# Designing a minibinder against a YwqK family antitoxin

The binder covers a surface of repeated β-strands and connecting loops on a bacterial YwqK family antitoxin. Tyrosines line the strands, with arginines and acidic residues among and beside them.

Target sequence: MSPDPHTGMIEYADGSKVWYRDGQLHREDGPAIEYADGRKEWYRDGQLHREDGPAIEYADGRKEWYRDGQRHREDGPAIEYANGSKVWYRDGQRHREDGPAIEYADGRKEWYRDGQRVQTP

Starting 91-residue binder: MKYMSEKPYSIMIKLEKDIYALLKSGEPLSAEKLKKIIDEAKDLIESVEFESDGELFVVNFIPKKENGPGLEPSFQLNKEQLEVFKKVLGQ

Co-folded model of the target and the binder:
């Protein structure tokens, strides 16, 4: 008898929970990983993915947006670092059409198009 | 595909907790302490990946896939901490 791929939830001794479907990280109505320290990660069919918010919420406050396994956010930064710095990504590459793609917490700024650093407009 | 059993999971979570504590201590990052922490989990780690967004640095610990998906400890580092990680990991 062949082993079945795991589908369901596994709970660890520290209270962390992980959801699988067919052997892959997956959960439709919430994070597929809930760590005991409050870190949360959203997955669809084994890939980081969330349409209505960050796909990773770290315990220190860092947040990252993903679509189909790639850093991506259309209406804002795709990474919000714990120190307040922000980085824009499109389809896995640093990119922002109407402004800097990196805004450092101290006010410094860097511009990127399709992953390449460019001069200020 | 296997899911990570309790013992490998607890080792990877301890790695994450111990490194967080070291980074939050308010003291310069000790290469000796960092190496000791990493060595306790090294048999579960496939690779360590360094990423940057300009001067914003991150290190990710990628677990070996035969222990199941998930559990990728990830740490934001300043420049000095990045250099200590690279020294300890032979980078």
């Amino acid at each position: 008898m062949s082993p079945d791929p795991h589908t369901g939830m596994i709970e660890y001794a520290d209270g962390s929970k992980v959801w699988y479907r067919d052997g892959q990280l997956h959960r439709e109505d919430g994070p597929a990983i809930e760590y005991a320290d409050g870190r949360k990660e959203w997955y669809r069919d084994g890939q980081l993915h969330r349409e209505d918010g960050p796909a990773i919420e770290y315990a220190d406050g860092r947040k990252e947006w993903y679509r189909d396994g790639q850093r991506h956010r259309e209406d804002g930064p795709a990474i919000e670092y714990a120190n307040g710095s922000k980085v824009w990504y499109r389809d896995g590459q640093r990119h922002r059409e109407d402004g800097p793609a990196i805004e450092y917490a101290d006010g410094r700024k860097e511009w990127y198009r399709d992953g390449q650093r460019v001069q200020t407009p | 595909m296997k899911y990570m059993s309790e013992k490998p999971y607890s080792i990877m979570i301890k790695l994450e907790k111990d490194i967080y504590a070291l980074l939050k201590s308010g003291e310069p990052l000790s290469a000796e302490k960092l190496k000791k922490i990493i060595d306790e989990a090294k048999d579960l780690i496939e690779s360590v990946e360094f990423e940057s967004d300009g001067e914003l640095f991150v290190v990710n610990f990628i677990p070996k896939k035969e222990n199941g998906p998930g559990l990728e400890p990830s740490f934001q580092l300043n420049k000095e901490q990045l250099e200590v990680f690279k020294k300890v990991l032979g980078q």

All structures and binding effects here are computed estimates that experiments would have to confirm. Each design is made from the running best and compared with it.

## Design 1

What does Q76E do in the binder's third strand?

Predicted affinity increases, and this becomes the running best. Gln76 only packs on target Tyr81. Glu76 keeps that contact, packs on Arg62 and Ala82, forms a salt bridge with Arg62, and hydrogen-bonds to the backbone of Ala82 and Asn83. These gains apparently outweigh repulsion from nearby Asp60.

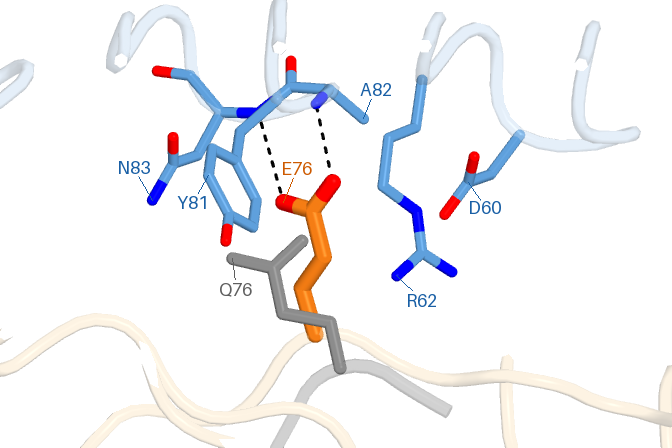
Q76E beside target Asp60, Arg62, Tyr81, Ala82 and Asn83, with the old side chain gray, the new one orange and target residues blue. Each close-up shows one of several predicted models, with close polar atoms joined by dashes; the text counts only contacts that most of the models share.

## Design 2

How does G68L+G70L fare in the binder's loop before strand 3?

The modelled interface deteriorates sharply. The original glycines only graze target Tyr12 and Tyr35, respectively, and with the leucines no reliable binding arrangement emerges. Added bulk or reduced flexibility may disturb this loop, but neither mutation can be blamed individually.

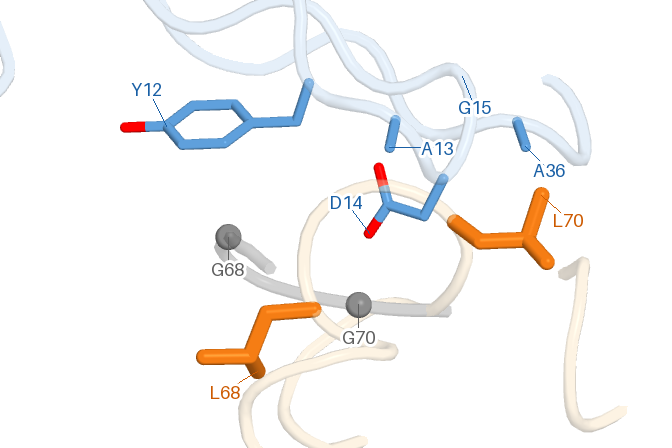
G68L+G70L overlaid on the earlier pose, near target Tyr12, Ala13 and Asp14.

## Design 3

What follows from E51H+L56F, in the binder's first and second strands?

The pair is expected to hurt badly, and the binder's placement becomes uncertain. Glu51 makes a salt bridge with target Arg71, while Leu56 rests against Tyr81, Ser85 and Tyr104. Histidine gives up the negative charge, and phenylalanine may be too large for the leucine's space. Either could be responsible.

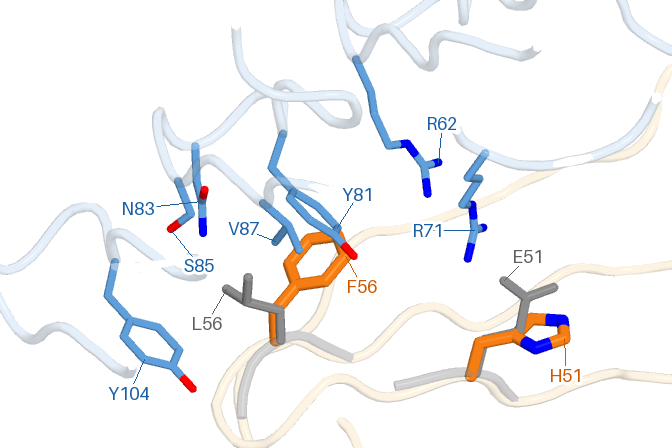
E51H+L56F overlaid on the earlier pose, with target Arg71, Tyr81, Ser85 and Tyr104.

## Design 4

What happens with E72Y+E76I, in the binder's loop and third strand?

Predicted affinity decreases steeply. The backbone of Glu72 hydrogen-bonds to target Arg39, which Tyr72 hardly reaches. Ile76 still packs on Tyr81 but cannot make glutamate's salt bridge or side-chain hydrogen bonds, and binder Ser74 loses its packing on Tyr58. Removing acids from beside the target's arginines is a plausible cause.

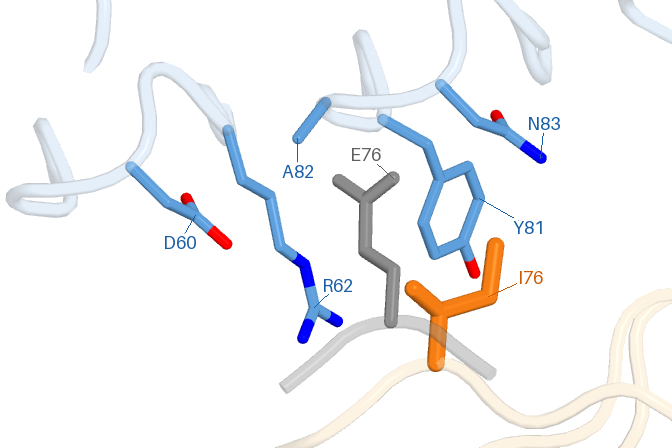
E76I among target Asp60, Arg62, Tyr81, Ala82 and Asn83.

## Design 5

How does the binder respond to D53K+E72A, in strand 1 and the loop?

This combination is expected to hurt severely, leaving no dependable pose. Asp53 hydrogen-bonds to target Tyr81 and Tyr89, packs on Val87 and Tyr89, and pairs with Arg94. Lysine would bring a positive charge to that arginine, while Ala72 removes the acid near Arg39. Both changes may contribute.

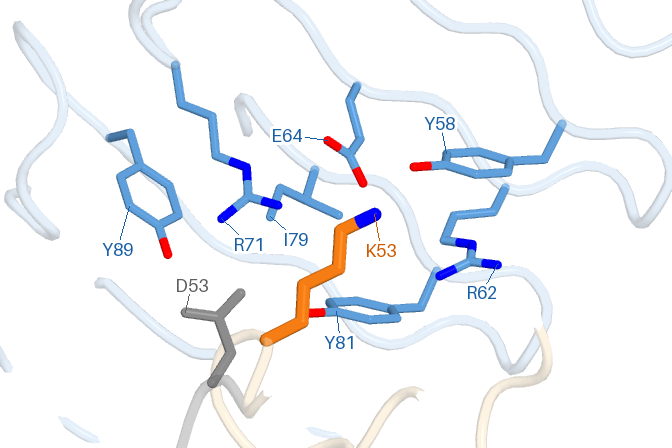
D53K overlaid on the earlier pose, near target Arg71, Tyr81 and Tyr89.

## Design 6

What is the effect of P69F in the binder's loop?

Predicted affinity is essentially unchanged, so the running best keeps proline. Pro69 lies against target Tyr12 and Val18, whereas Phe69 lies against Val18, Leu25 and Ile33. The ring suits this hydrophobic patch but seems merely to trade one set of contacts for another.

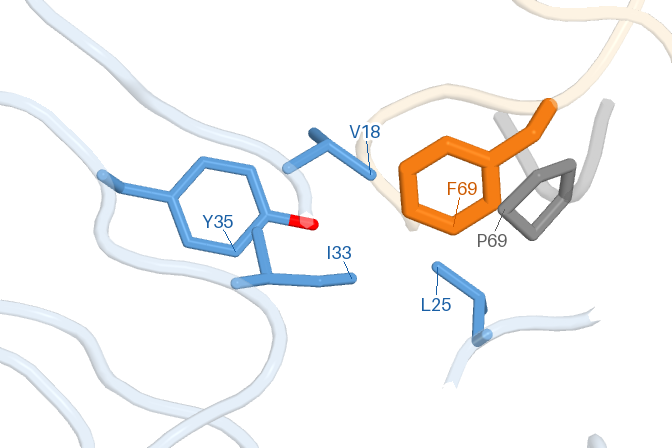
P69F with target Val18, Leu25, Ile33 and Tyr35, the old binder superposed on the new pose.

## Design 7

What does Y9Q+Y20P do in the binder's first helix?

The modelled interface holds about level, and neither mutation is kept. Tyr9 packs on target Ala13 and Asp14, and Gln9 retains the Asp14 contact. Binder Tyr20 only brushes Asp60, so Pro20 has little to lose by making no lasting contact. Proline can disrupt a helix, but new packing of binder Pro69 on Ser16, Ile33 and Tyr35 may offset any cost.

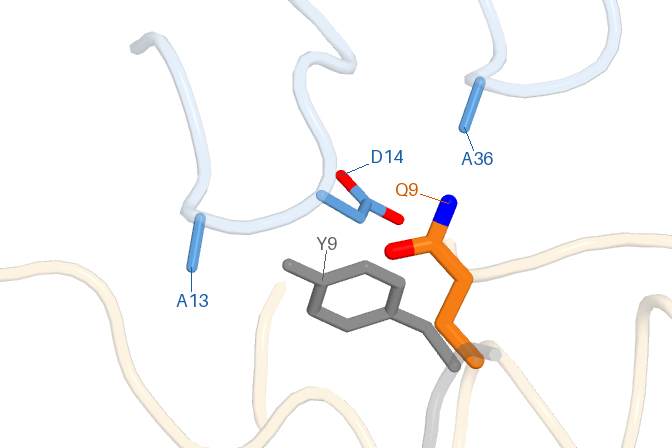
Y9Q near target Ala13, Asp14 and Ala36.

## Design 8

How does I13K+E16R, in the same helix, compare?

The modelled interface improves, and both mutations join Glu76 in the running best. Ile13 has no persistent target contact, whereas Lys13 packs against Asp14 and forms a salt bridge with it. Glu16 sits against the like-charged Asp37, and Arg16 turns that into a salt bridge, although it lies near target Arg39. Binder Tyr9 also gains packing on Tyr35. Matching the acidic loops probably explains the gain, though each mutation's share is unknown.

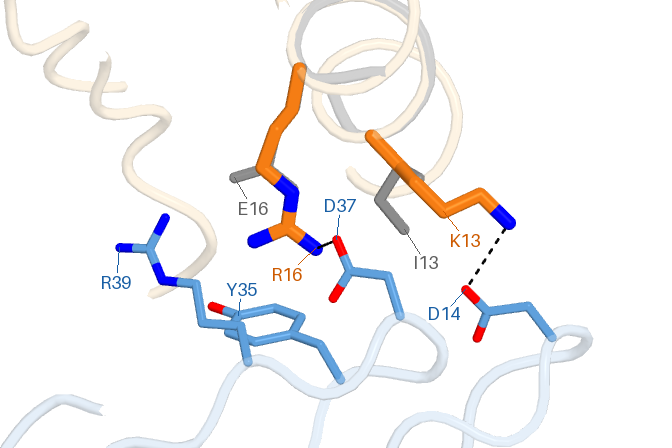
I13K+E16R with target Asp14, Tyr35, Asp37 and Arg39, the old binder superposed on the new pose.

## Design 9

What comes of N67S+G70I in the binder's loop?

A large decrease in predicted affinity follows. Neither Asn67 nor Ser67 has a stable target contact, and Ile70 skims target Tyr35 just as glycine does. The losses appear elsewhere: binder Tyr3 leaves target Tyr20, and binder Met4 and Glu6 lose their contacts with Tyr12. The local contacts do not explain why.

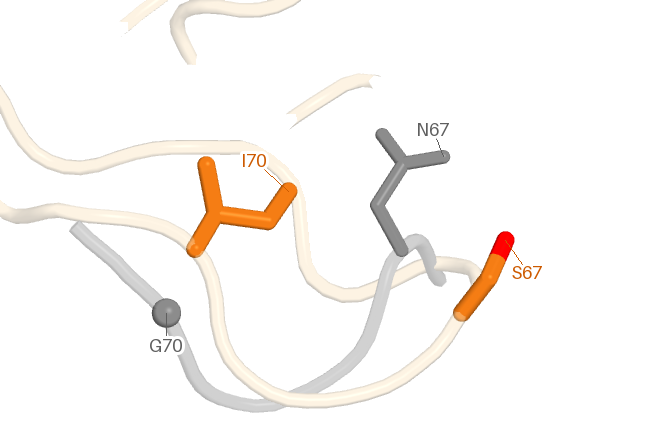
N67S+G70I with the old binder superposed on the new pose and no target residue close enough to draw.

## Design 10

Does E72Q, alone in that loop, make a difference?

It is expected to hurt. Both Glu72 and Gln72 hydrogen-bond through their backbone to target Arg39, so that contact cannot account for the result. Glutamine is similar in size but neutral, which suggests that a negative charge near Arg39 matters. This also fits the earlier designs carrying Tyr72 and Ala72.

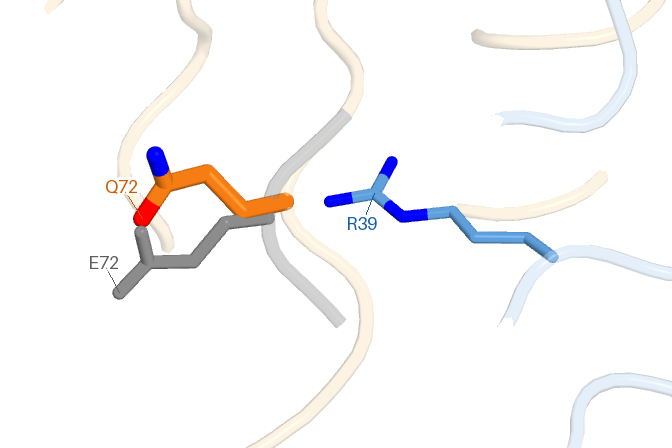
E72Q beside target Arg39.

## Design 11

What happens with E6W+R16W in the binder's first helix?

The modelled interface deteriorates. Glu6 packs on target Tyr12 and Ala13 and hydrogen-bonds to the Ala13 backbone, while Trp6 keeps only the Ala13 packing. Trp16 loses arginine's salt bridge to Asp37 and finds no lasting partner. The binder shifts, giving up contacts with target Tyr12 and Tyr20 and bringing its Glu51 and Glu55 near target Glu64 and Glu110. Large rings appear to be poor substitutes for these polar interactions.

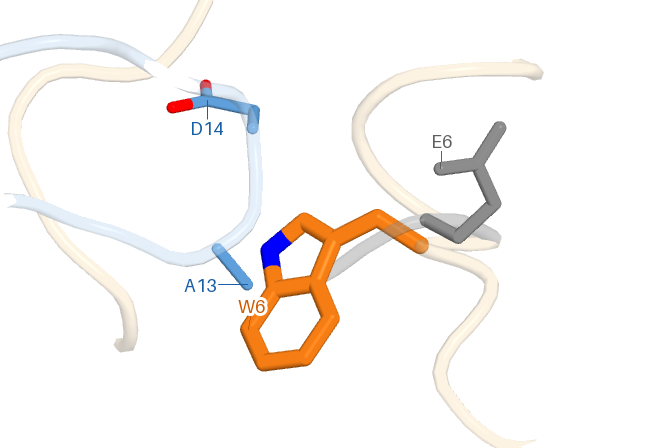
E6W near target Ala13 and Asp14, the old binder superposed on the new pose.

## Design 12

How does Y9R fare in that helix?

Predicted affinity stays about the same, and tyrosine is retained. Tyr9 now packs on target Tyr12, Asp14 and Tyr35 and hydrogen-bonds to Asp14 and Ser16. Arg9 keeps the Tyr12 and Ser16 contacts and forms a salt bridge with Asp14. The binder's N-terminal end loses some contacts, while Met4, Arg16 and Pro69 gain packing, so the changes seem to cancel.

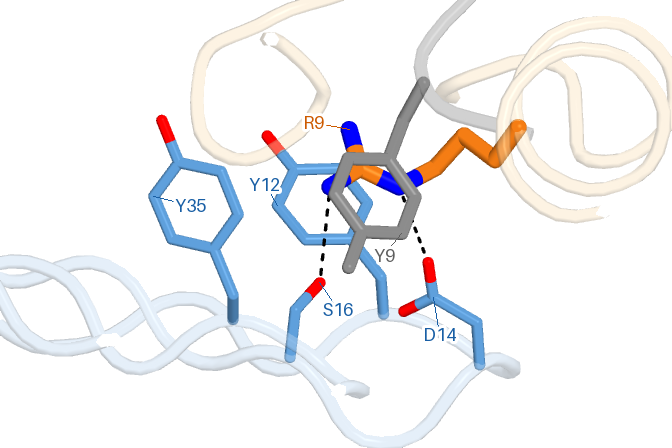
Y9R among target Tyr12, Asp14, Ser16 and Tyr35.

## Design 13

What does E6K+E76Q do, in the binder's first helix and third strand?

Predicted affinity decreases. Lys6 loses glutamate's hydrogen bond and scarcely meets target Ala13. Gln76 reverses the first design's mutation, giving up the Arg62 salt bridge and leaving only packing on Tyr81. That reversal probably costs something, but Lys6 may too: the binder shifts much as it does in design 11, which also replaces Glu6.

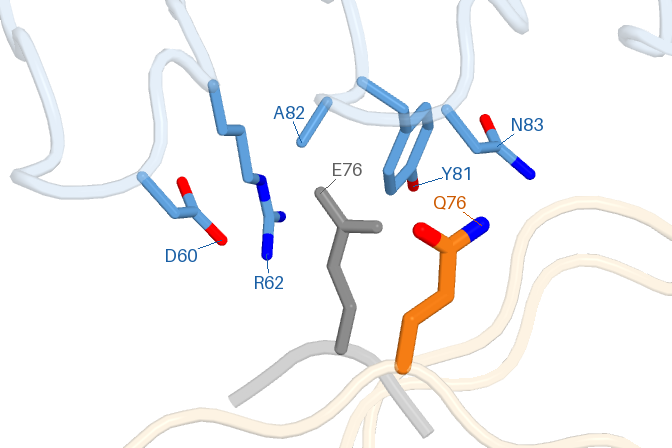
E76Q beside target Asp60, Arg62, Tyr81, Ala82 and Asn83.

## Design 14

What is the result of Y3V+D53E, in the binder's N-terminal loop and first strand?

These mutations are expected to hurt. Val3, like Tyr3, packs on target Ile10 and Tyr20, though with a smaller side chain. Glu53 preserves aspartate's contacts with Val87, Tyr89 and Arg94 but loses the hydrogen bond to Tyr81. The longer acid may fit less precisely, although the valine could share the blame.

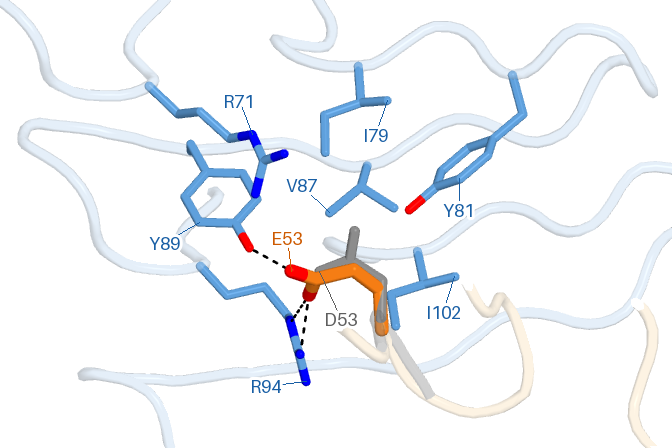
D53E among target Tyr81, Val87, Tyr89 and Arg94.

## Design 15

What does V58I change in the binder's second strand?

The modelled interface is neither clearly better nor worse, so valine stays. Val58 packs on target Arg62, and the slightly larger Ile58 also reaches Tyr81. There seems to be room for the extra carbon but little reward for it.

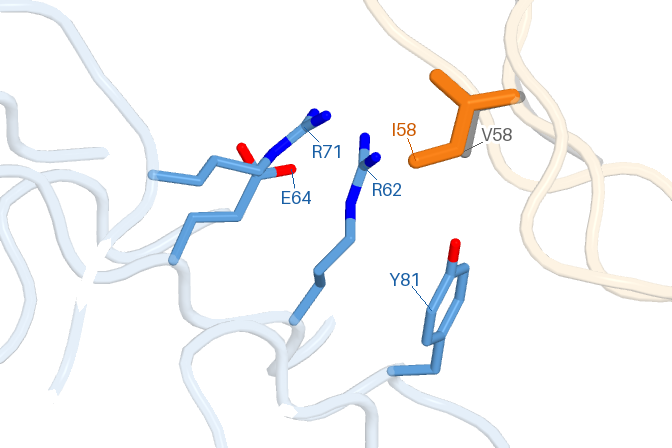
V58I near target Arg62, Glu64, Arg71 and Tyr81.

## Design 16

How does R16Y+E76R turn out, in the binder's first helix and third strand?

The modelled interface deteriorates greatly, and no trustworthy pose remains. Tyr16 cannot reproduce arginine's salt bridge with target Asp37. Arg76 replaces the acid paired with Arg62 with a charge that should repel it, and nearby Asp60 apparently does not compensate. The separate costs are unknown.

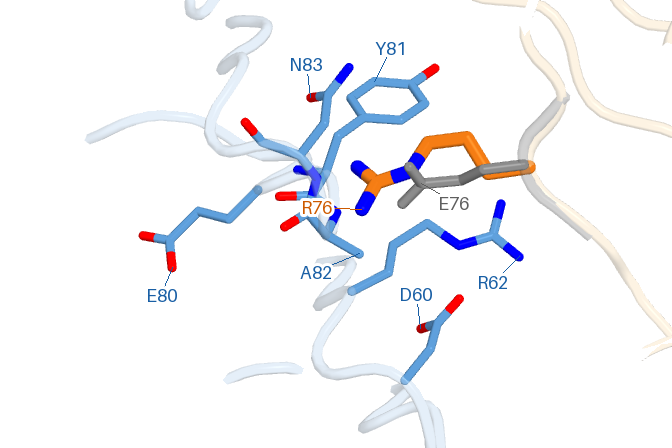
E76R overlaid on the earlier pose, near target Asp60, Arg62, Tyr81 and Asn83.

## Design 17

What follows from G70I+L71A in the binder's loop?

Predicted affinity increases, making this the running best. Gly70 only grazes target Tyr35, while Ile70 lightly touches Tyr20, Leu25, Ile33 and Tyr35. Leu71 packs on Tyr35, whereas Ala71 packs on both Ile33 and Tyr35 and adds a backbone hydrogen bond to Tyr35. Binder Tyr20 also gains contact with Ala59. Since G70I is part of the much poorer design 9, its effect may depend on its neighbours. The small alanine could let the loop settle closer, but it is never tested alone.

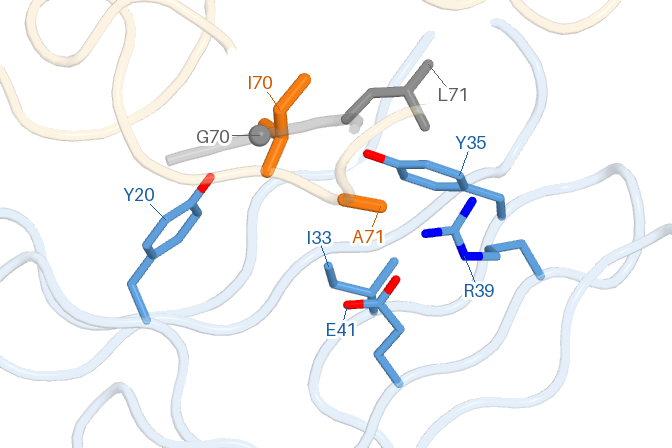
G70I+L71A with target Tyr20, Ile33, Tyr35, Arg39 and Glu41.

## What this target wants from a binder

The best design overall carries I13K+E16R+G70I+L71A+Q76E. Its predicted affinity is far above that of the start, and its interface is modelled with confidence.

Final binder sequence: MKYMSEKPYSIMKKLRKDIYALLKSGEPLSAEKLKKIIDEAKDLIESVEFESDGELFVVNFIPKKENGPIAEPSFELNKEQLEVFKKVLGQ

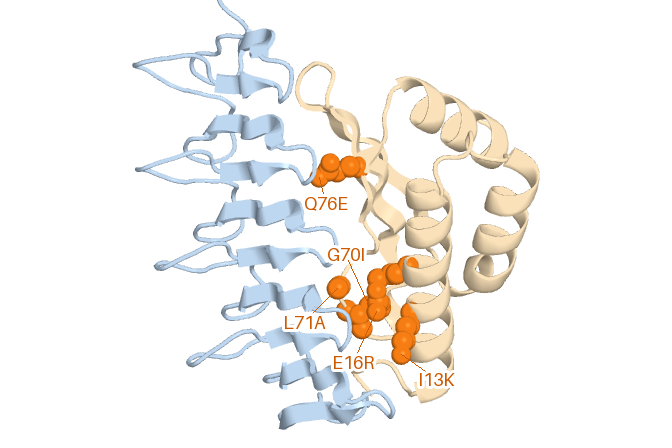
The final complex, with the target pale blue, the binder pale orange and side chains that differ from the start as orange spheres.

The predictions favor acids facing the target's arginines. The clearest cases are binder Glu76, which pairs with Arg62, and Glu72, near Arg39. Binder Asp53 pairs with Arg94 while hydrogen-bonding to Tyr81 and Tyr89, and its short length may matter. Binder Glu51 and Glu55 meet Arg71 and Arg108, though their individual value is untested.

Along the first helix, the predictions favor binder Lys13 and Arg16 together, opposite target Asp14 and Asp37, and retaining Glu6 against the Ala13 backbone. Packing comes from binder Tyr3 on target Ile10 and Tyr20, Leu56 between Tyr81 and Tyr104, and a small Ala71, paired with Ile70, against Ile33 and Tyr35. Binder positions 9, 58 and 69 tolerate the alternatives tried, with no predicted gain.

The predictions argue against neutralizing or reversing the acids that face arginines, replacing the helix's charged contacts with aromatic rings, or enlarging the loop glycines while Leu71 remains in place.